Researcher: The target is a DUF3024 domain-containing protein from Vibrio, and the binder is a nanobody.

Target sequence: MISELEWRRITKRAEELCHYRNESVPVAQGKACFDFGETHVVFSKAVFSVDSMHCSHMYDVAKLIFYKDKREWRLFVRRLSTNNEQPEWKPHTSTPRSQDPIQLIELIEKDKEECIWV

Starting nanobody: EVKLVESGGGLVQPGGSLRLSCAASGFTFSINEMGWYRQTPGKQRDLVADIDDDGNTYYGDSVKGRFTISRDNTKNTVYLQMNSLKPEDTAVYYCAAENYNLDGEAYWGQGTQVTVSS

Backbone model:
Amino acid sequence: MISELEWRRITKRAEELCHYRNESVPVAQGKACFDFGETHVVFSKAVFSVDSMHCSHMYDVAKLIFYKDKREWRLFVRRLSTNNEQPEWKPHTSTPRSQDPIQLIELIEKDKEECIWV
Amino acid sequence: EVKLVESGGGLVQPGGSLRLSCAASGFTFSINEMGWYRQTPGKQRDLVADIDDDGNTYYGDSVKGRFTISRDNTKNTVYLQMNSLKPEDTAVYYCAAENYNLDGEAYWGQGTQVTVSS
Repeated sequence: MISELEWRRITKRAEELCHYRNESVPVAQGKACFDFGETHVVFSKAVFSVDSMHCSHMYDVAKLIFYKDKREWRLFVRRLSTNNEQPEWKPHTSTPRSQDPIQLIELIEKDKEECIWV
Repeated sequence: EVKLVESGGGLVQPGGSLRLSCAASGFTFSINEMGWYRQTPGKQRDLVADIDDDGNTYYGDSVKGRFTISRDNTKNTVYLQMNSLKPEDTAVYYCAAENYNLDGEAYWGQGTQVTVSS
């Protein structure tokens, strides 16, 4: 089970990730944000057009899911489909699962393989 | 809707073998991962083995070297070859299937009983 204290750790770390990324990356490349539910955290990129007051695109880039029946966290990265609007999620190549969700958030932040925030 | 039907359970002597099968049907999407879990009364459901659509396998420590998971993509069927069975392998064995685009929910079969006793 995921305790309230553990959720506070997770969401605080996700907030830190978004904060640091948004300070170092130009707005034109998108703003990092996240959302969460009972068993998941989704990281997204908000992209704005300079020419439009309403042109805003949200792209999910990574998600963490807690599998209660398997008692583990899984890390997925988004692969865009070129011929339809449905997202395609794939396990992270080097670290698809962990018992420590903070480790997975650190992987998302560092993005050493350059496959998450592209 | 995805349905999972297990078969191959039964009573077997210690040191014996069984082969479990699980057929998936009714799906309109890829099944990314299939696996076997087992549960004894009063205990949590434990991973036995899983296999993804690339053929990567993972085994629980108590079954490594004795059990082999395999998958037949042409029949949408996963198999568990169980050799050198011990009384502690007695449990209800459940098949599980997962699509990575469905919010982390797994589909479960009804289970098949395996009993290892003389």

What does the site look like?

Modeller: It lies mostly on the target's strands, which carry basic K63, R71, R74 and K90 along with aromatic Y67, F76 and W89. Helical D69 and K70 and loop residues T39, P96 and R97 also belong to it. All structures and binding outcomes here come from prediction, and none is measured. Numbering is sequential along each chain and follows no antibody scheme. Each candidate is built on, and compared with, the best design so far, called the template.

Researcher: What does E33->R do in the binder's CDR1?

Modeller: This candidate is predicted to bind more weakly, so the start remains the template. Neither design can be placed reliably on the target, which leaves no contacts to explain the effect of reversing the charge.

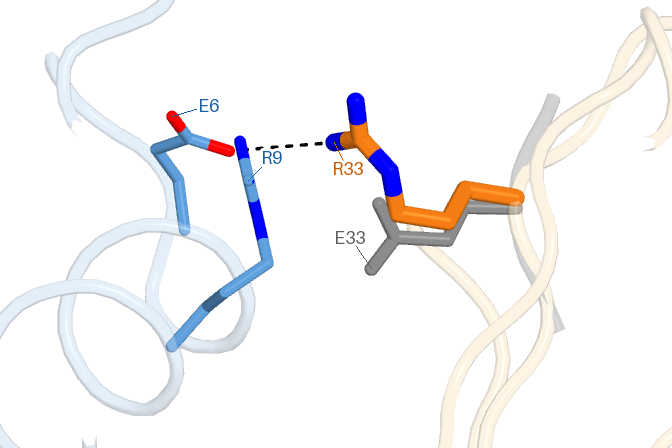
E33->R near target E6 and R9, with the old binder laid onto the new pose, the old side chain in gray, the new in orange and target residues in blue. Here and below, any dashes link polar atoms that lie close in one sampled model; the text follows the consensus of the predictions, so the two can differ.

Researcher: And D50->S, in CDR2?

Modeller: It is expected to be a weaker binder, and D50 stays. The change removes a negative charge that may suit a basic site, but that is only an inference, since both poses are uncertain.

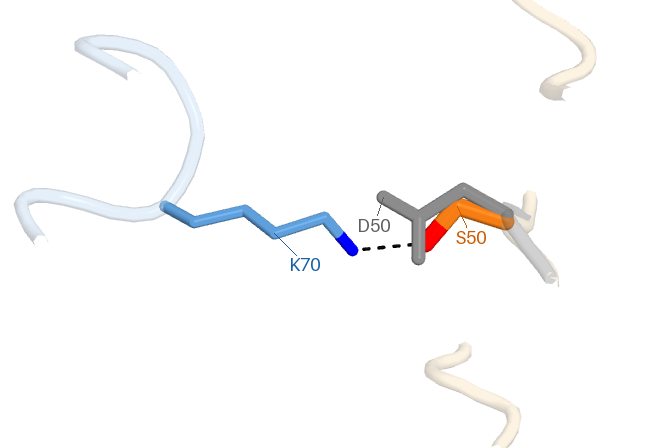
D50->S near target K70, with the old binder superimposed on the new pose.

Researcher: What about an aromatic ring, with E33->Y?

Modeller: Predicted binding is about the same, so the template keeps E33. With either glutamate or tyrosine, the binder's placement is too doubtful to assign contacts.

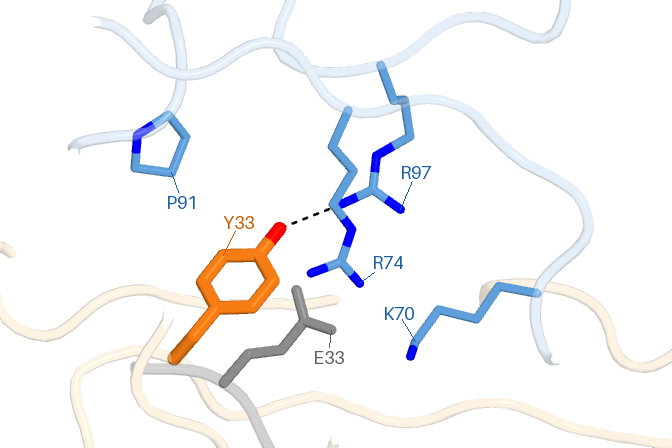
E33->Y with target K70, R74, P91 and R97.

Researcher: Suppose S30->R in CDR1 comes together with L102->S in CDR3.

Modeller: That candidate is predicted to bind more tightly and becomes the template. It has a credible pose where the start has none. Binder R30 forms a salt bridge with target E88, though it also sits near the like charge of K90. Binder S102 only grazes target K63, I65 and Y67. The new charge pair may help, as may a smaller, polar residue at 102, but their effects cannot be separated.

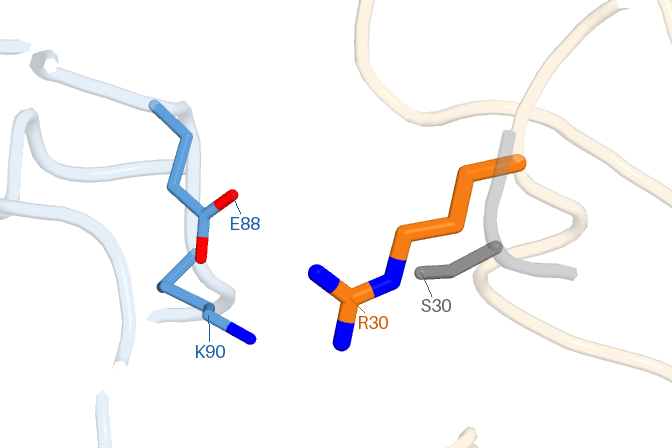
S30->R with target E88 and K90.

Researcher: How does E98->D fare in CDR3?

Modeller: It is expected to be a stronger binder, and D98 is carried forward. Both acids hydrogen-bond to target Y67 and rest against it, but the shorter aspartate gives up salt bridges to K70 and R74. Elsewhere, binder D53 gains a salt bridge to target K90, and the backbone of binder S102 gains hydrogen bonds to T39 and H40, while binder E33 loses its bridge to R97. Perhaps the shorter side chain lets the loops settle more favorably.

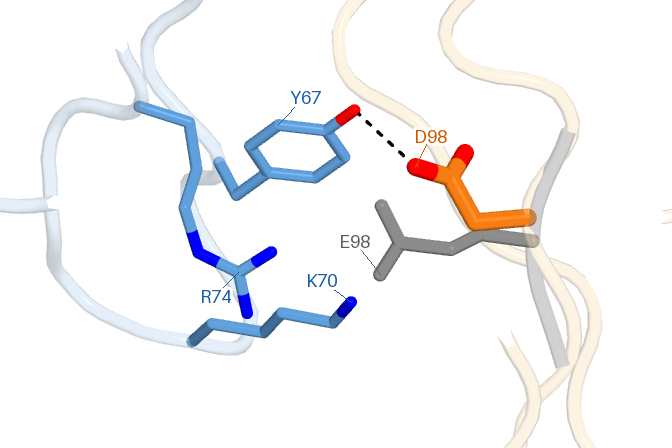
E98->D with target Y67, K70 and R74.

Researcher: What happens with G104->L in the same loop?

Modeller: The candidate is predicted to bind far more weakly, so glycine stays. G104 lies lightly against target T39 and the stretch from I65 to K68. Leucine packs against I65, and binder N101 gains contacts with target W89, but binder S102 loses its hydrogen bonds to T39 and H40 and its packing against H40. The added bulk probably displaces a loop that needs to lie close to the target.

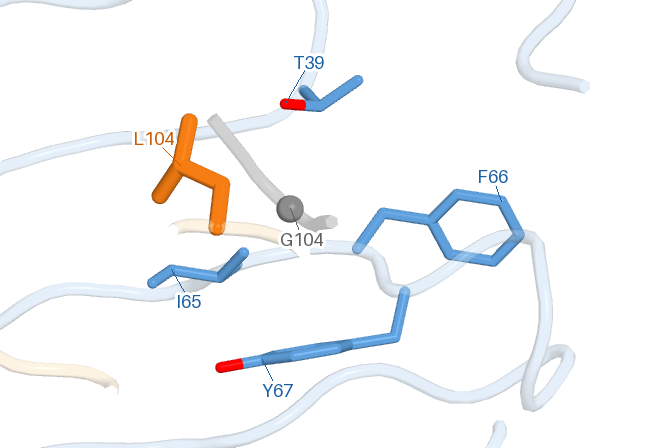
G104->L with target T39, I65, F66 and Y67.

Researcher: And Y100->L, also in CDR3?

Modeller: A much weaker binder is expected, and the template is unchanged. Y100 packs against target F76 and P91 while its backbone hydrogen-bonds to K63. With leucine, the whole binder loses its reliable placement. This suggests that a short, branched side chain cannot cover the surface that a long, flat one reaches.

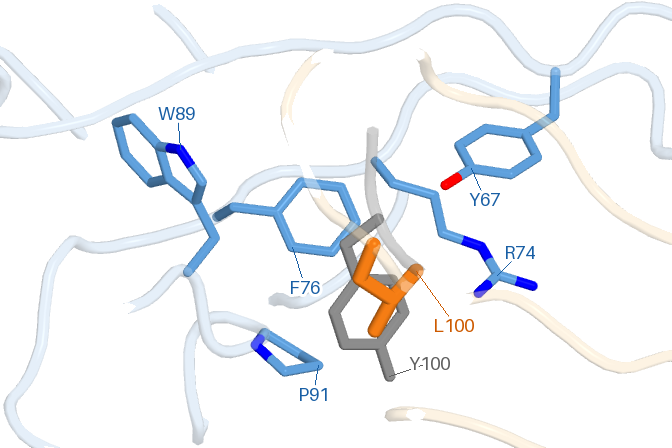
Y100->L with target Y67, R74, F76, W89 and P91.

Researcher: What does A106->S do, near the end of CDR3?

Modeller: This candidate is predicted to bind more tightly and takes over as the template. Alanine only brushes target K70, whereas serine's hydroxyl hydrogen-bonds to it, a plausible source of the gain. Other contacts shift too. Binder D98 trades its contacts with target Y67 for a salt bridge to K70, binder E33 regains its bridge to R97, and binder D50 packs against that arginine. The pairing of binder R30 with target E88 is lost.

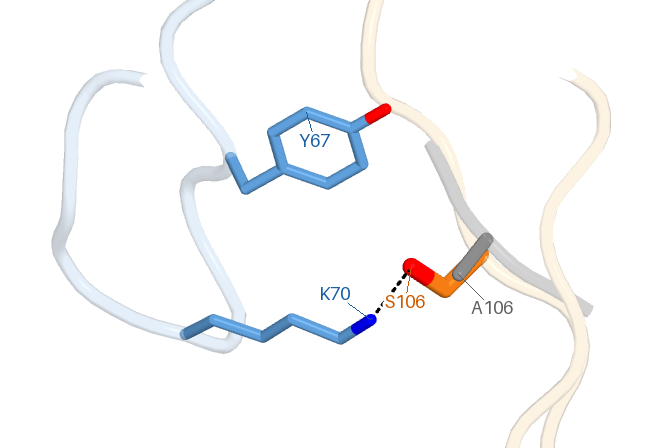
A106->S with target Y67 and K70.

Researcher: What if the charge in CDR2 is reversed by D50->R?

Modeller: Then the design is predicted to bind far more weakly, and the change is dropped. D50 forms salt bridges with target R74 and R97. Arginine still lies against R97, but now puts positive charge beside positive charge, which likely repels. The binder also loses Y37's hydrogen bond to target R74, D46's salt bridge to R71 and Y58's packing against R97.

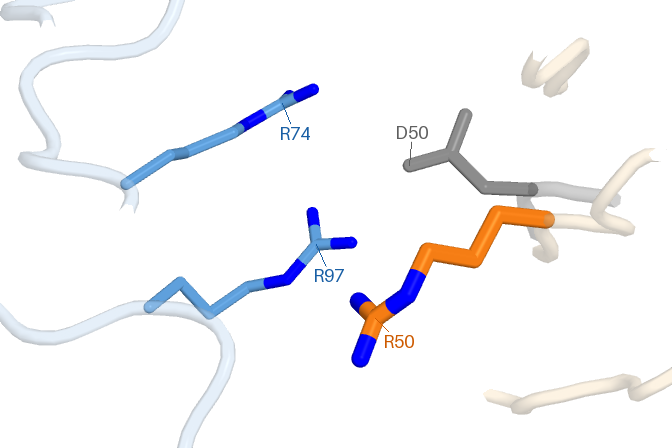
D50->R with target R74 and R97.

Researcher: How about Y100->M?

Modeller: It is expected to be a much weaker binder, so tyrosine remains. Methionine keeps the backbone hydrogen bond to target K63 and the packing that Y100 now makes with F76, W89 and P91, and it adds K90. The contacts therefore do not explain the drop. Possibly a flexible chain fits those rings less well than a flat group does.

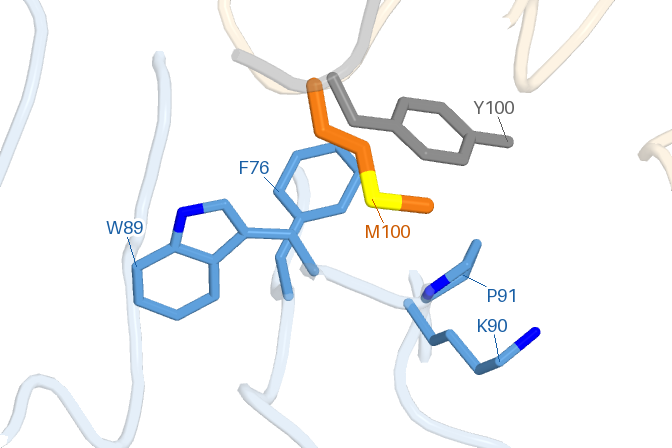
Y100->M with target F76, W89, K90 and P91.

Researcher: Take E33->Q in CDR1 together with Y58->D in CDR2.

Modeller: With both, the nanobody is predicted to bind more weakly, and neither is kept. E33's salt bridges to target R74 and R97 give way to a hydrogen bond from Q33 to R74. At binder position 58, packing against target P96 and R97 is exchanged for a salt bridge to R97. Binder Y37 also loses its bond to R74, and D50 its packing against R97. The lost charge, the lost ring or both could be responsible.

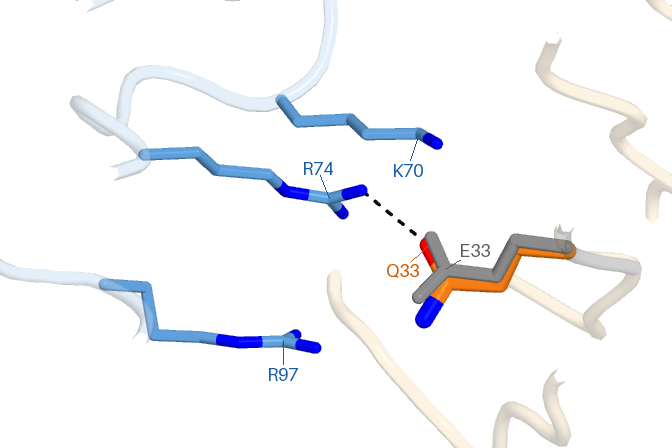
E33->Q with target K70, R74 and R97.

Researcher: What comes of D54->E in CDR2?

Modeller: Predicted binding hardly moves, and the template keeps D54. Either acid forms a salt bridge with target K90, whose flexible side chain may accommodate both lengths. Some contacts with target R74 and R97 disappear elsewhere, at no evident cost.

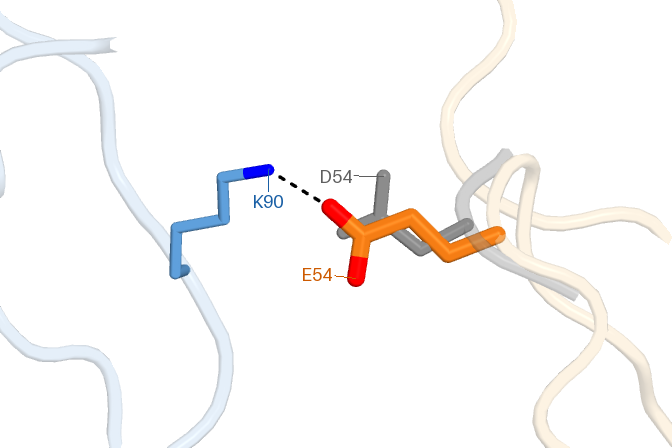
D54->E with target K90.

Researcher: And D103->P with S106->T, both in CDR3?

Modeller: The candidate is expected to bind about as well as the template, which stays. D103's backbone hydrogen bond to target T39 goes, and proline just skims I65. Threonine sits lightly against target Y67 and K70 without serine's hydrogen bond. Binder R30 regains its bridge to target E88, while some contacts with R74 and R97 fall away. The contacts do not make clear why this comes out even.

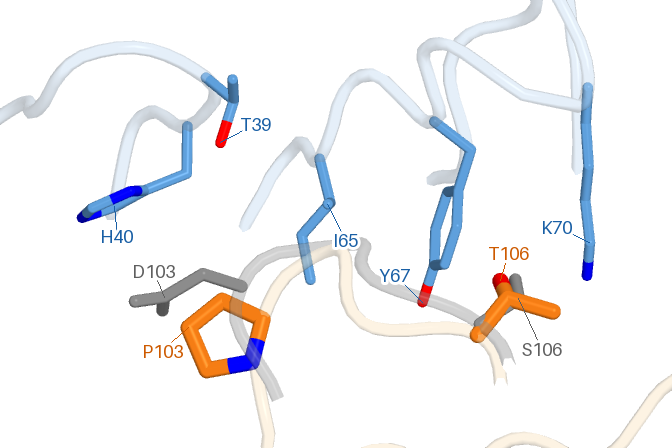
D103->P and S106->T with target T39, H40, I65, Y67 and K70.

Researcher: What about E33->D combined with Y100->L?

Modeller: That design is predicted to bind much more weakly and is set aside. D33 preserves the salt bridges to target R74 and R97. L100, however, makes only glancing contact with K63, F76 and W89, losing tyrosine's packing and backbone hydrogen bond, and binder S106 lets go of target K70. Leucine is the likelier cause, given its effect alone on an earlier template.

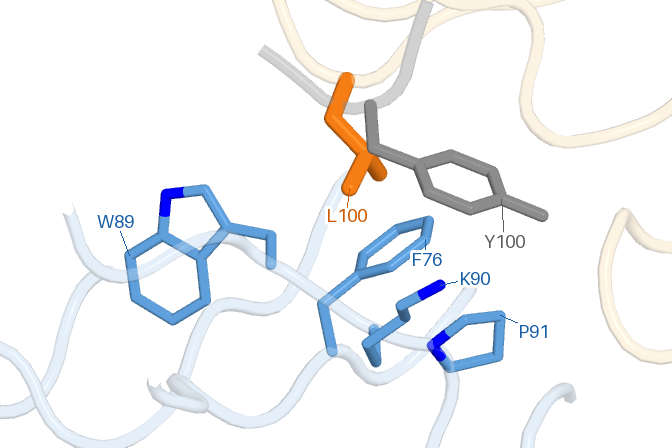
Y100->L with target F76, W89, K90 and P91.

Researcher: And R30->Y combined with Y100->R?

Modeller: Expected binding is essentially level, so the template stands. Y30 removes a positive charge near target K90 but finds no lasting contact. R100 keeps the backbone bond to K63, packs against F76, W89 and P91, and adds a hydrogen bond to the backbone of W89. Binder E33 loses its salt bridges and S106 its bond to target K70. Arginine's long reach and flat guanidinium group may stand in for tyrosine, though the change at 30 could mask a cost.

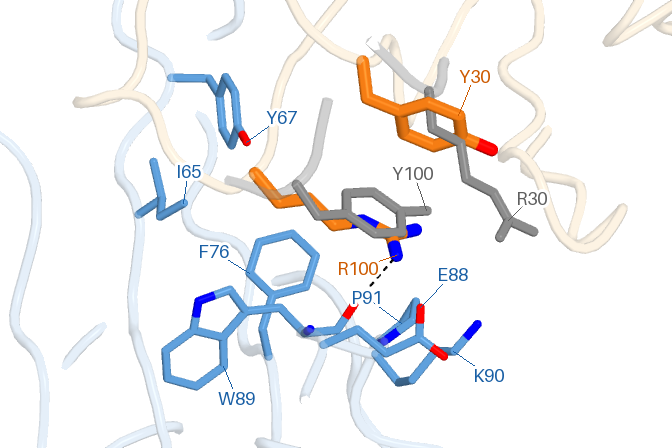
Y100->R and R30->Y with target I65, Y67, F76, E88, W89, K90 and P91.

Researcher: How does D54->Q fare alongside Y100->L?

Modeller: It is expected to be a far weaker binder, and neither change is adopted. Neutral Q54 loses the salt bridge to target K90 and scarcely reaches it. L100 packs only against W89, without the backbone bond to K63. Binder Y37 and S106 lose their hydrogen bonds as well. This matches the other candidates with L100, so glutamine's share is unknown.

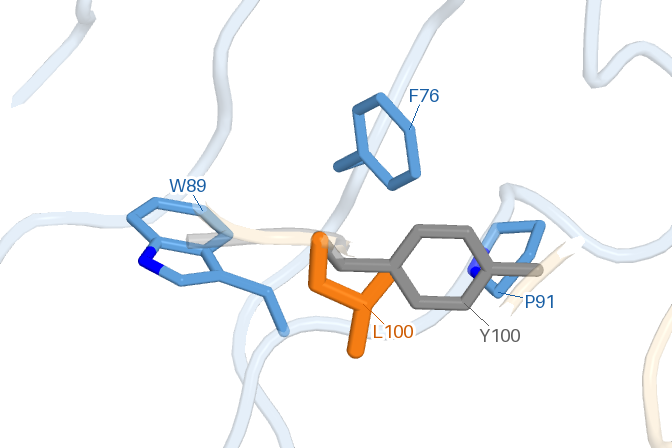
Y100->L with target F76, W89 and P91.

Researcher: What does D50->W do?

Modeller: The candidate is predicted to bind far more weakly, so D50 is retained. Tryptophan gives up the salt bridges to target R74 and R97 for faint contact with K70 and R97. Binder Y37 loses its bond to R74, and Y58 its packing against R97. Since serine and arginine also fare worse here, the position seems to need a small acid.

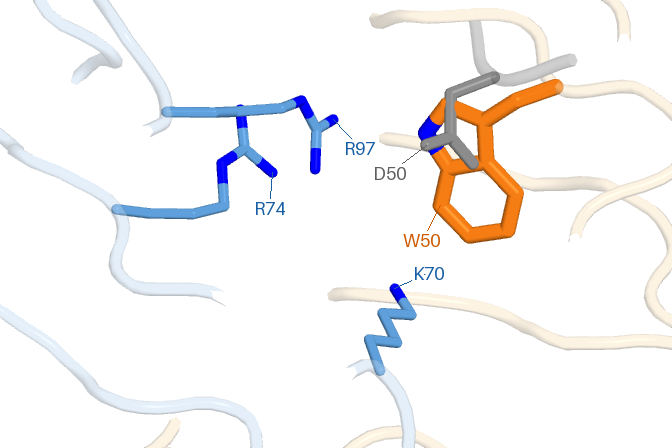
D50->W with target K70, R74 and R97.

Researcher: Which design ranks best overall?

Modeller: The template carrying S30->R, E98->D, L102->S and A106->S. It is predicted to bind far more tightly than the start, with moderate confidence in the modelled interface.

Its sequence: EVKLVESGGGLVQPGGSLRLSCAASGFTFRINEMGWYRQTPGKQRDLVADIDDDGNTYYGDSVKGRFTISRDNTKNTVYLQMNSLKPEDTAVYYCAADNYNSDGESYWGQGTQVTVSS

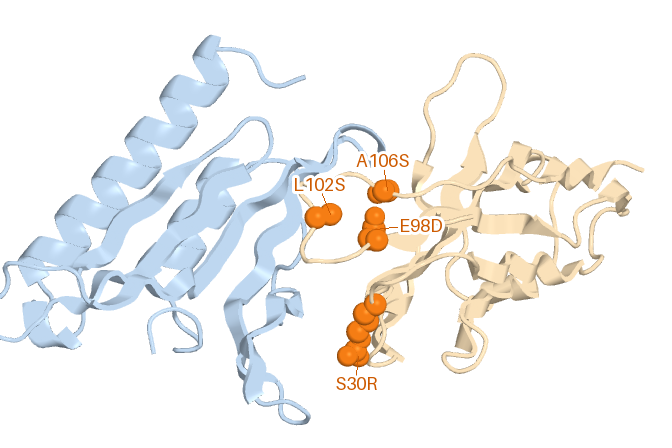
The whole final complex, with the target in pale blue, the binder in pale orange and side chains that differ from the start as orange spheres.

Researcher: So what does this target want from a binder?

Modeller: The predictions favor acids facing its basic residues: binder E33 and D50 against target R74 and R97, D53 and D54 against K90, and D98 against K70 and R74. The case is clearest for D50. Aspartate outranks glutamate at 98, while either serves at 54.

In CDR3, they favor a long, flat side chain at 100 against target F76, W89 and P91, meaning tyrosine or possibly arginine. They also favor glycine at 104 and serine at 106, where it can hydrogen-bond to target K70. Binder R30 and S102 are supported only as a pair. In CDR2, Y58 covers target P96 and R97. The modelled framework takes part too, with binder Y37 meeting target K70 and R74, Q44 through D46 meeting R71, and W108 meeting D69 and K70.

The changes they disfavor are arginine at 33, serine, arginine or tryptophan at 50, leucine or methionine at 100, and leucine's bulk at 104.